# Side-chain swaps in a minibinder for a phage gp6-like connector protein

The target is the phage gp6-like head-tail connector protein from Lactobacillaceae.

Target sequence: MNDNQVKSLLTEFKARMSIYHSSEDAELENMLQASYDAVKRMTGVSDITNNQFKELIIERTRYVYNDQAEFFEDNFLSTIIGLNLQAYGEGDDDNG

Starting binder sequence: MTRAEMFAIMEKLYKLLSEFRRSDGERQREVFRKIEEVMRENPFLKNIPFFQDGYEEAKRVVQ

Predicted complex (target, then binder):
Amino acid sequence: MNDNQVKSLLTEFKARMSIYHSSEDAELENMLQASYDAVKRMTGVSDITNNQFKELIIERTRYVYNDQAEFFEDNFLSTIIGLNLQAYGEGDDDNG
Amino acid sequence: MTRAEMFAIMEKLYKLLSEFRRSDGERQREVFRKIEEVMRENPFLKNIPFFQDGYEEAKRVVQ
């Protein structure tokens, strides 16, 4: 992610978590970047404008922030797999 | 193959890879054989980096 994308996600994340101070900003940015990298690897998606992809980044970061990282993948597995199918390509989509 | 069938296969493989990481010894080799079977039966998985990379990592561990 570039600096503008990280700052935008940080603003959104802090709003969702009701964080009103800046004392953790560097740590939170690192968590958001780590979540982007992890979700990109899990899904094959890299497009931050994809709302489901962005949501996974924010939610993973929330799980990490709350010391619940081990539960993230299981709780969001359906979304993770769904994005994998989108990224794999519609050529294998048998609309049955 | 339907999208629902692909989804189910990917979910199964994810759970096997998770079990592989939590296991060792004979159980880990047994889980790897199941992972190998799923990959063999479902060639589309080779084109999904998360699963192909996970399979190759597991293969390196058991060799």

Every target–binder structure here is a computed model, and every binding outcome is a prediction drawn from such models, not a measurement.

## Phe44Ile and Phe50Pro

In the starting binder, Phe44 on helix 3 rests against target Tyr88, and Phe50 on helix 4 against target Met42. Replacing them with isoleucine and proline gives a variant that is far inferior by the score, so the start remains the running best. No reliable bound arrangement emerges. Losing the aromatic rings could be responsible, as could proline's tendency to disturb a helix.

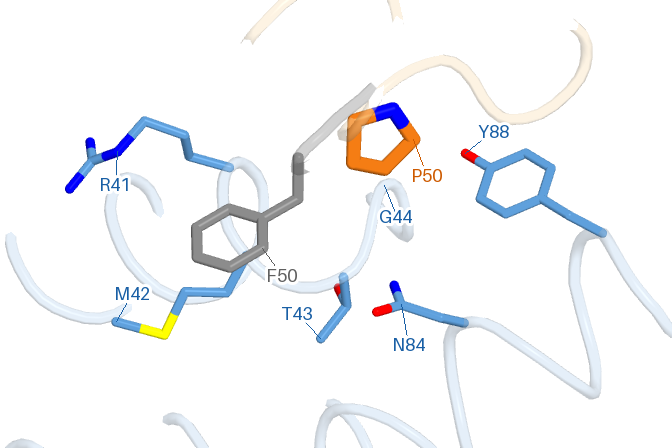
Phe50Pro, with the old side chain in gray, the new one in orange, and target residues including Met42, Asn84 and Tyr88 in blue. The close-ups each come from a single predicted structure, whose polar contacts are dashed; only those that persist from model to model count as bonds in the text.

## Tyr14Ala

Binder Tyr14, on helix 1, hydrogen-bonds to target Glu73 and lies against target Leu77. Cut back to alanine, it yields a design superior by the score, which becomes the running best. Ala14 still touches Leu77, and binder Phe50 now reaches target Ile80. Removing the bulky ring may let the helices settle against the target, outweighing the lost hydrogen bond.

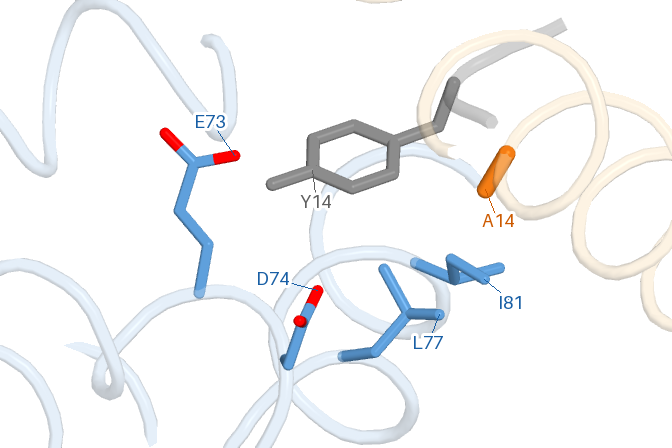
Tyr14Ala beside target Glu73, Asp74, Leu77 and Ile81.

## Glu11Leu and Phe50Trp

Binder Glu11, on helix 1, only grazes target Ile81, while Phe50 contacts target Met42 and Ile80. By the score, the double swap is superior, and both changes are carried forward.

Leu11 meets target Leu77, as does binder Lys15. Trp50 keeps the old ring's partners and adds target Glu73 and Ile81, although binder Ile48 loses target Asn84. The larger indole plausibly covers this mostly nonpolar patch better, but the variant does not separate the two swaps.

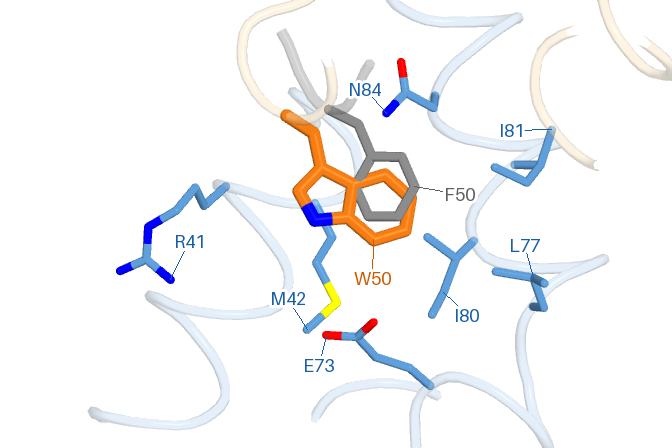
Phe50Trp among target residues including Met42, Glu73, Ile80 and Ile81.

## Phe7Leu and Ser18Asp

Both swaps fall on binder helix 1, where Phe7 lies across target Ser78, Ile81, Gly82 and Leu85, and Ser18 hydrogen-bonds to target Asp74. This variant is far inferior to the running best by the score. Its placement on the target is uncertain. Leucine may cover less surface than the flat ring, and aspartate would put a negative charge beside Asp74; either could account for the drop.

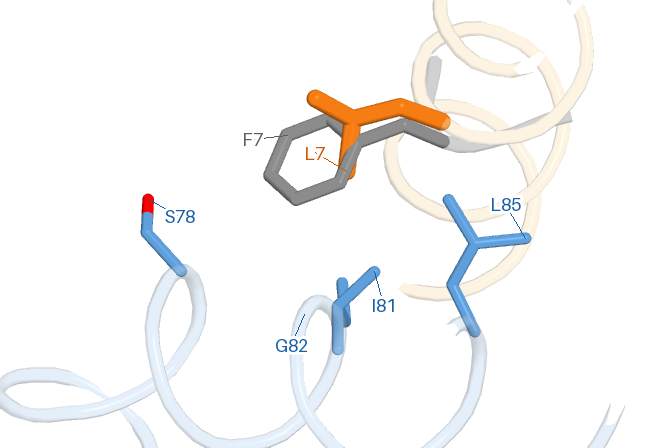
Phe7Leu with target Ser78, Ile81, Gly82 and Leu85.

## Arg3Phe and Trp50Glu

Binder Arg3, early in helix 1, leans on target Leu85, and Trp50 spans target Met42, Glu73, Ile80 and Ile81. The score rates the variant with both swaps far inferior. The model finds no dependable way to dock it. A carboxylate seems poorly suited to the tryptophan's nonpolar surroundings, though the share of Arg3Phe is unknown.

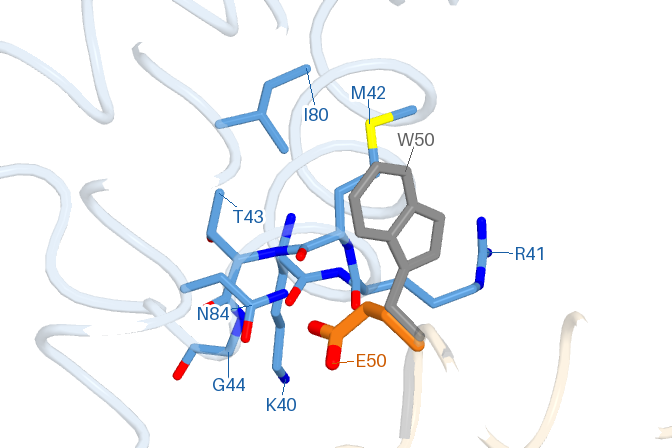
Trp50Glu, laid onto the earlier design's pose, near target Met42, Ile80 and Asn84.

## Asn47Leu and Trp50His

Here binder Asn47, on helix 3 and in faint contact with target Tyr88, becomes leucine, while Trp50, on the target's Met42 and Ile80 patch, becomes histidine. The result is far inferior by the score.

Leu47 sits against Tyr88. His50 keeps Met42 and hydrogen-bonds to target Glu73, but no longer reaches target Ile80 or Ile81. Binder Arg21 also loses its salt bridge to Glu73, and binder Phe44 leaves Tyr88. The new hydrogen bond probably cannot repay these losses.

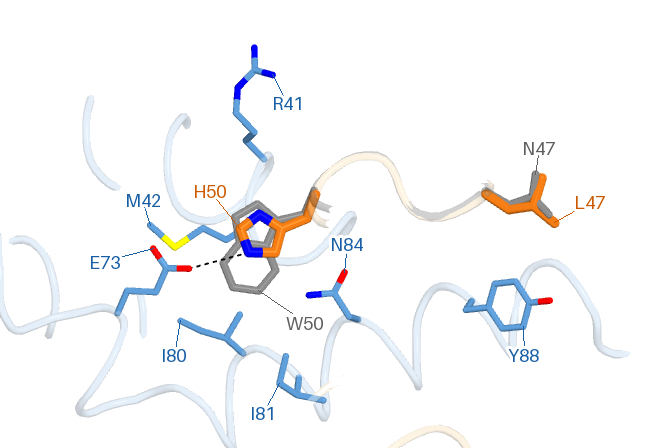
Trp50His and Asn47Leu with target residues including Met42, Glu73, Ile80 and Tyr88.

## Leu11Glu and Val61Ala

Binder Leu11, which touches target Leu77, returns to glutamate, and Val61, on helix 4 with no lasting target contact, becomes alanine. By the score the variant is about level with the running best, which stays in place. Glu11 lies against target Ile81, and Ala61 likewise finds no steady partner. Unless the effects cancel, neither position seems to need its larger hydrophobic side chain.

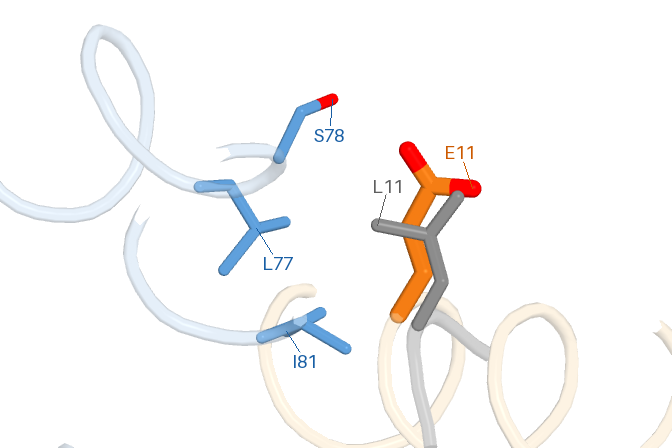
Leu11Glu next to target Leu77, Ser78 and Ile81.

## Asn47Glu and Phe51Pro

Binder Asn47 brushes target Tyr88, and Phe51, on helix 4, just reaches target Ile81. Swapping both leaves the design far inferior by the score.

Glu47 contacts Tyr88 and binder Ile48 gains target Asn84, but Pro51 has no stable contact. Binder Trp50 loses target Ile80, and binder Phe7 loses target Gly82. Proline may distort the helix that presents Trp50, so even a residue with little direct contact could matter.

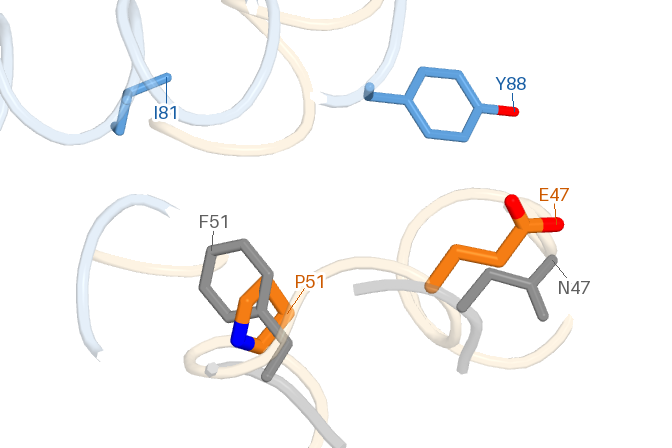
Asn47Glu and Phe51Pro with target Ile81 and Tyr88.

## Phe7Tyr and Asp24Ser

Binder Phe7, which covers target Ser78, Ile81, Gly82 and Leu85, gains a hydroxyl, while Asp24, a loop residue with no steady target contact, becomes serine. The pair proves inferior by the score. Tyr7 hydrogen-bonds to the backbone of Ser78 and retains the ring's contacts except Leu85. Burying a hydroxyl may cost more than the bond returns, although Asp24Ser could also affect the binder's fold.

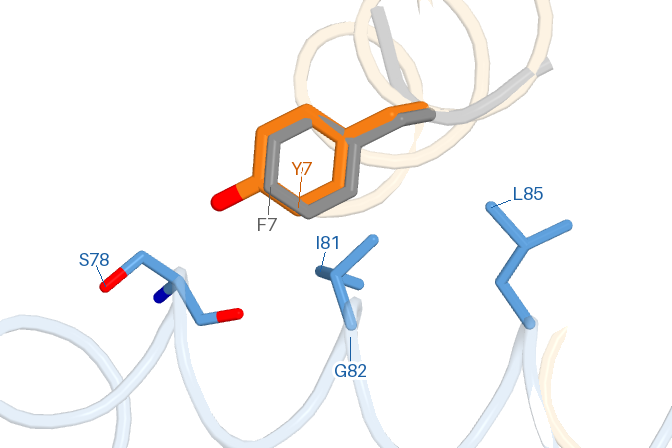
Phe7Tyr against target Ser78, Ile81, Gly82 and Leu85.

## Trp50Glu

This swap changes only binder Trp50, the partner of target Met42, Glu73, Ile80 and Ile81. On its own, it makes the design far inferior by the score. No trustworthy complex is predicted, and this time the cause is isolated to position 50. Glutamate likely fails by removing a broad nonpolar surface and bringing a negative charge near Glu73.

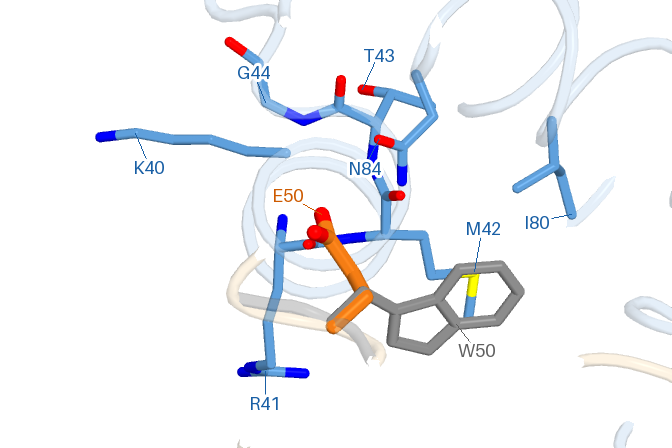
Trp50Glu, superimposed on the earlier design's pose, with target Arg41, Met42, Ile80 and Asn84.

## Leu11Asn and Ile48Ala

Binder Leu11 contacts target Leu77, and Ile48, in the loop before helix 4, rests on target Tyr88. With asparagine and alanine in their places, the variant is far inferior by the score. It cannot be placed on the target with confidence. Since position 11 appears to tolerate glutamate, suspicion falls on the loss of bulk at 48, but that remains an inference.

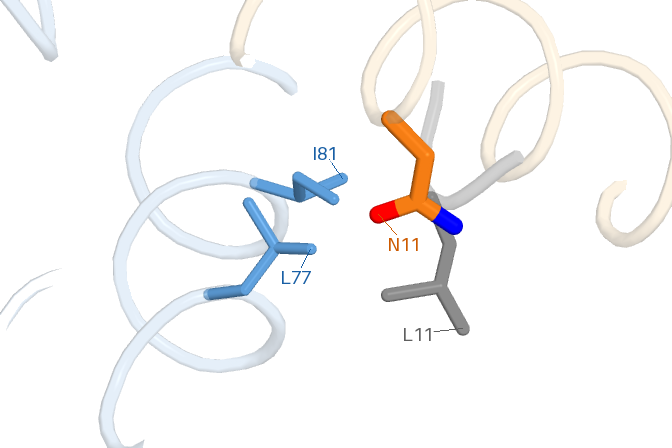
Leu11Asn near target Leu77 and Ile81.

## Met6Arg and Leu11Glu

On binder helix 1, Met6 lies against target Leu85 and Tyr88, and Leu11 against target Leu77. Making both charged produces a variant superior by the score, and it takes over as the running best.

Arg6 only skims target Leu85 and Asp93, and Glu11 lightly touches target Leu77 and Ile81. Binder Pro49 replaces Phe44 against Tyr88, and binder Phe7 loses target Gly82. Arginine may benefit from the acidic target loop around Asp93, but these sparse contacts do not clearly explain the gain.

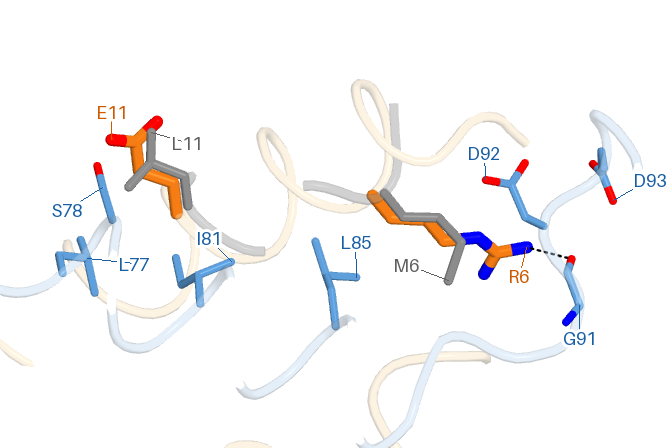
Met6Arg and Leu11Glu with target residues including Leu77, Ile81, Leu85 and Asp93.

## Arg6Met and Ser18Ala

Binder Arg6, in light contact with target Leu85 and Asp93, reverts to methionine, and Ser18, now only grazing target Asp74, becomes alanine. The score is essentially unchanged, so the running best keeps Arg6 and Ser18.

Met6 again meets target Leu85 and Tyr88, and Ala18 brushes target Glu73. Binder Phe7, Phe44 and Trp50 regain target Gly82, Tyr88 and Glu73, respectively, while binder Pro49 leaves Tyr88. Added contacts need not raise predicted affinity, and the tie cautions against crediting arginine alone for the preceding gain.

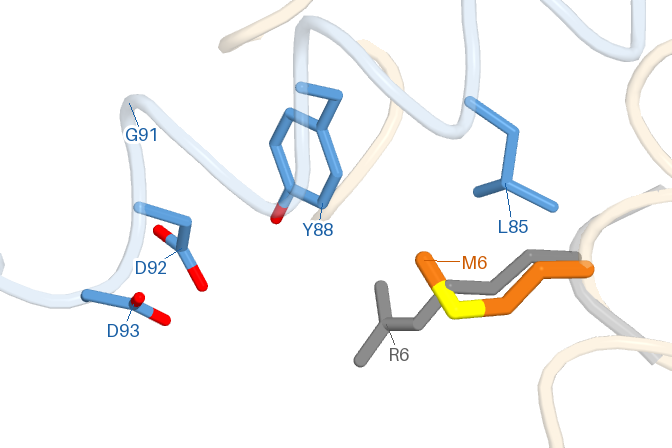
Arg6Met beside target Leu85, Tyr88, Gly91, Asp92 and Asp93.

## Ile48Val

Binder Ile48, the loop residue against target Tyr88, is shortened by a single carbon. By the score, this variant is inferior. Val48 keeps Tyr88 and even adds target Asn84, so the contacts alone do not explain the result. Isoleucine's shape may simply fit the space beside the ring more snugly.

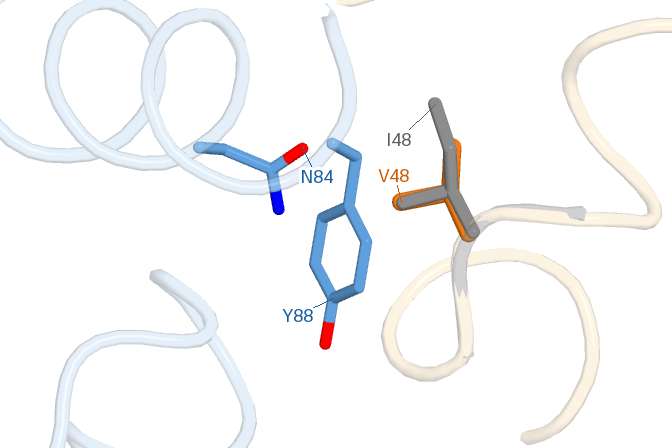
Ile48Val with target Asn84 and Tyr88.

## Ser18Ala and Trp50Glu

In the running best, binder Ser18 just reaches target Asp74, and Trp50 sits on target Met42 and Ile80. Changing them together gives a design far inferior by the score. Its bound position is unresolved. Trp50Glu is the likely cause, since it did similar damage alone, whereas Ser18Ala appeared in a neutral variant.

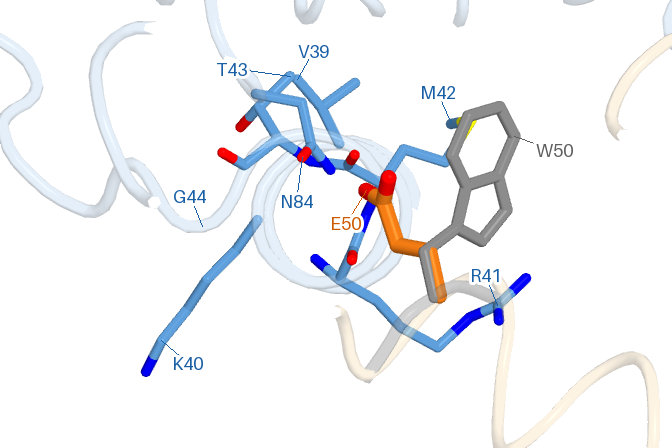
Trp50Glu, overlaid on the earlier design's pose, near target Lys40, Arg41, Met42 and Asn84.

## Arg6Ile

Binder Arg6, at the fringe of target Leu85 and Asp93, becomes isoleucine. The score marks this swap as inferior. Ile6 rests on Leu85 but does not reach Asp93. Because uncharged methionine also seems acceptable here, lost charge is an incomplete explanation; a long, flexible side chain may suit the site better than a shorter, β-branched one.

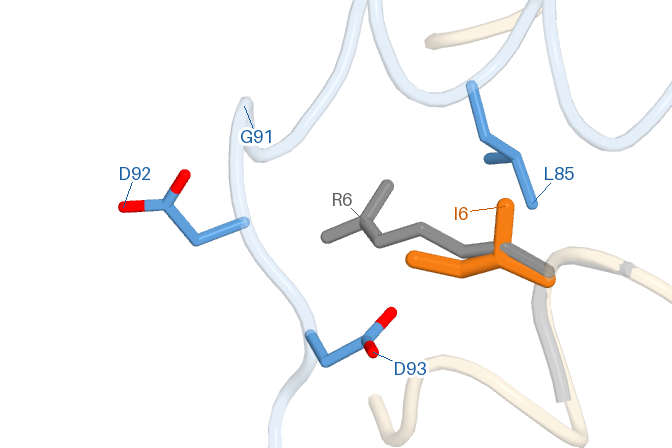
Arg6Ile beside target Leu85, Gly91, Asp92 and Asp93.

## Ala14His and Ile48Leu

Binder Ala14 touches target Leu77, and Ile48 touches target Tyr88. The variant carrying histidine and leucine is inferior by the score.

His14 contacts target Leu77 and Ile81 and hydrogen-bonds to target Asn84. Leu48 stays on Tyr88, joined by binder Arg6, Phe44 and Asn47. However, binder Arg3, Lys15 and Pro49 lose target Leu85, Leu77 and Tyr88, respectively. A ring at 14 may shift the binder unfavorably, consistent with alanine outperforming tyrosine, though leucine's shape could also contribute.

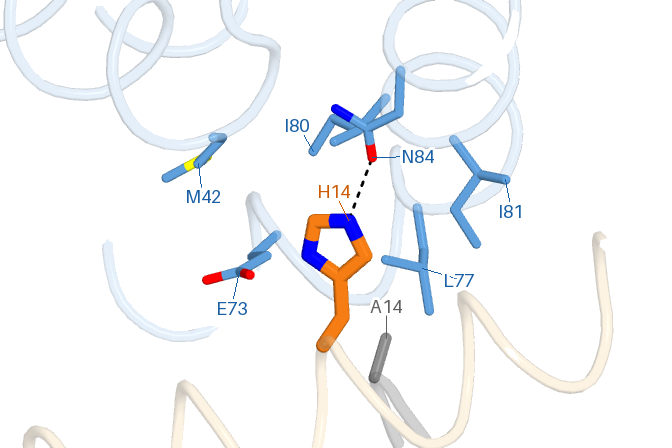
Ala14His among target residues including Glu73, Leu77, Ile81 and Asn84.

## Phe7Trp

Binder Phe7, now against target Ser78, Ile81 and Leu85, is enlarged to tryptophan. The design comes out inferior by the score. Trp7 keeps those partners and adds target Gly82, so no lost contact accounts for the drop. The indole may be too bulky to lie comfortably along this stretch of target helix.

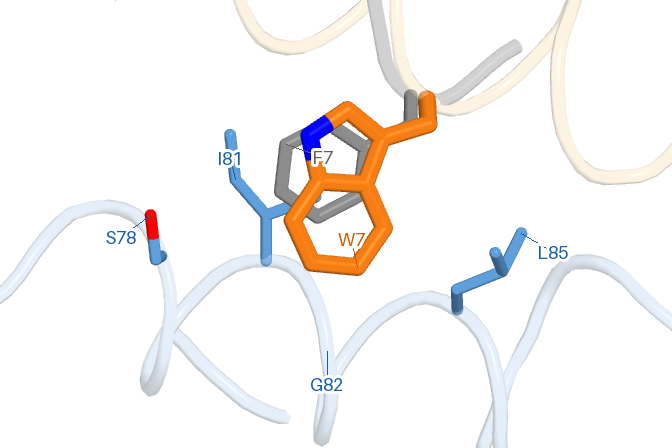
Phe7Trp against target Ser78, Ile81, Gly82 and Leu85.

## The overall best: Met6Arg, Tyr14Ala and Phe50Trp

The best design is the one reached with Met6Arg and Leu11Glu. It also carries Tyr14Ala and Phe50Trp, while position 11 is back at its starting glutamate. It is far superior to the start by the score, and its interface is predicted with confidence.

Final binder sequence: MTRAERFAIMEKLAKLLSEFRRSDGERQREVFRKIEEVMRENPFLKNIPWFQDGYEEAKRVVQ

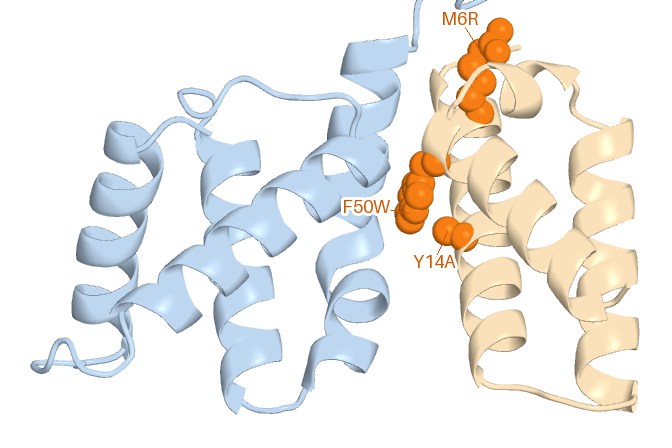
The whole final complex, with the target in pale blue, the binder in pale orange, and side chains that differ from the start as orange spheres.

## What this target wants from a binder

The predictions favor a binder that covers the target's nonpolar helical surface: Met42, Leu77, Ile80, Ile81, Leu85 and Tyr88. Binder helix 1 supplies much of this, with Arg3 on Leu85, Phe7 and Met10 on Ile81 and Leu85, and Ala14 and Lys15 on Leu77. Binder Ile48 and Pro49 meet Tyr88, Trp50 covers Met42 and Ile80, and Arg21 forms a salt bridge with target Glu73. Binder Met10, Lys15, Arg21 and Pro49 are never swapped, so their importance rests on modeled contacts alone.

Among the side chains tried, the predictions prefer a large aromatic at binder position 50, phenylalanine at 7, isoleucine at 48 and a small residue at 14. Position 6 appears to suit long, flexible arginine or methionine, and position 11 accepts glutamate or leucine.

The clearest thing to avoid is glutamate at 50. Trp7, Val48 and Ile6 each lower predicted binding too. Prolines at 50 or 51, histidine at 50 and aspartate at 18 are suspect, though seen only in paired swaps. Throughout, the predictions seem to favor a side chain of the appropriate size and shape over one that merely adds a contact or hydrogen bond.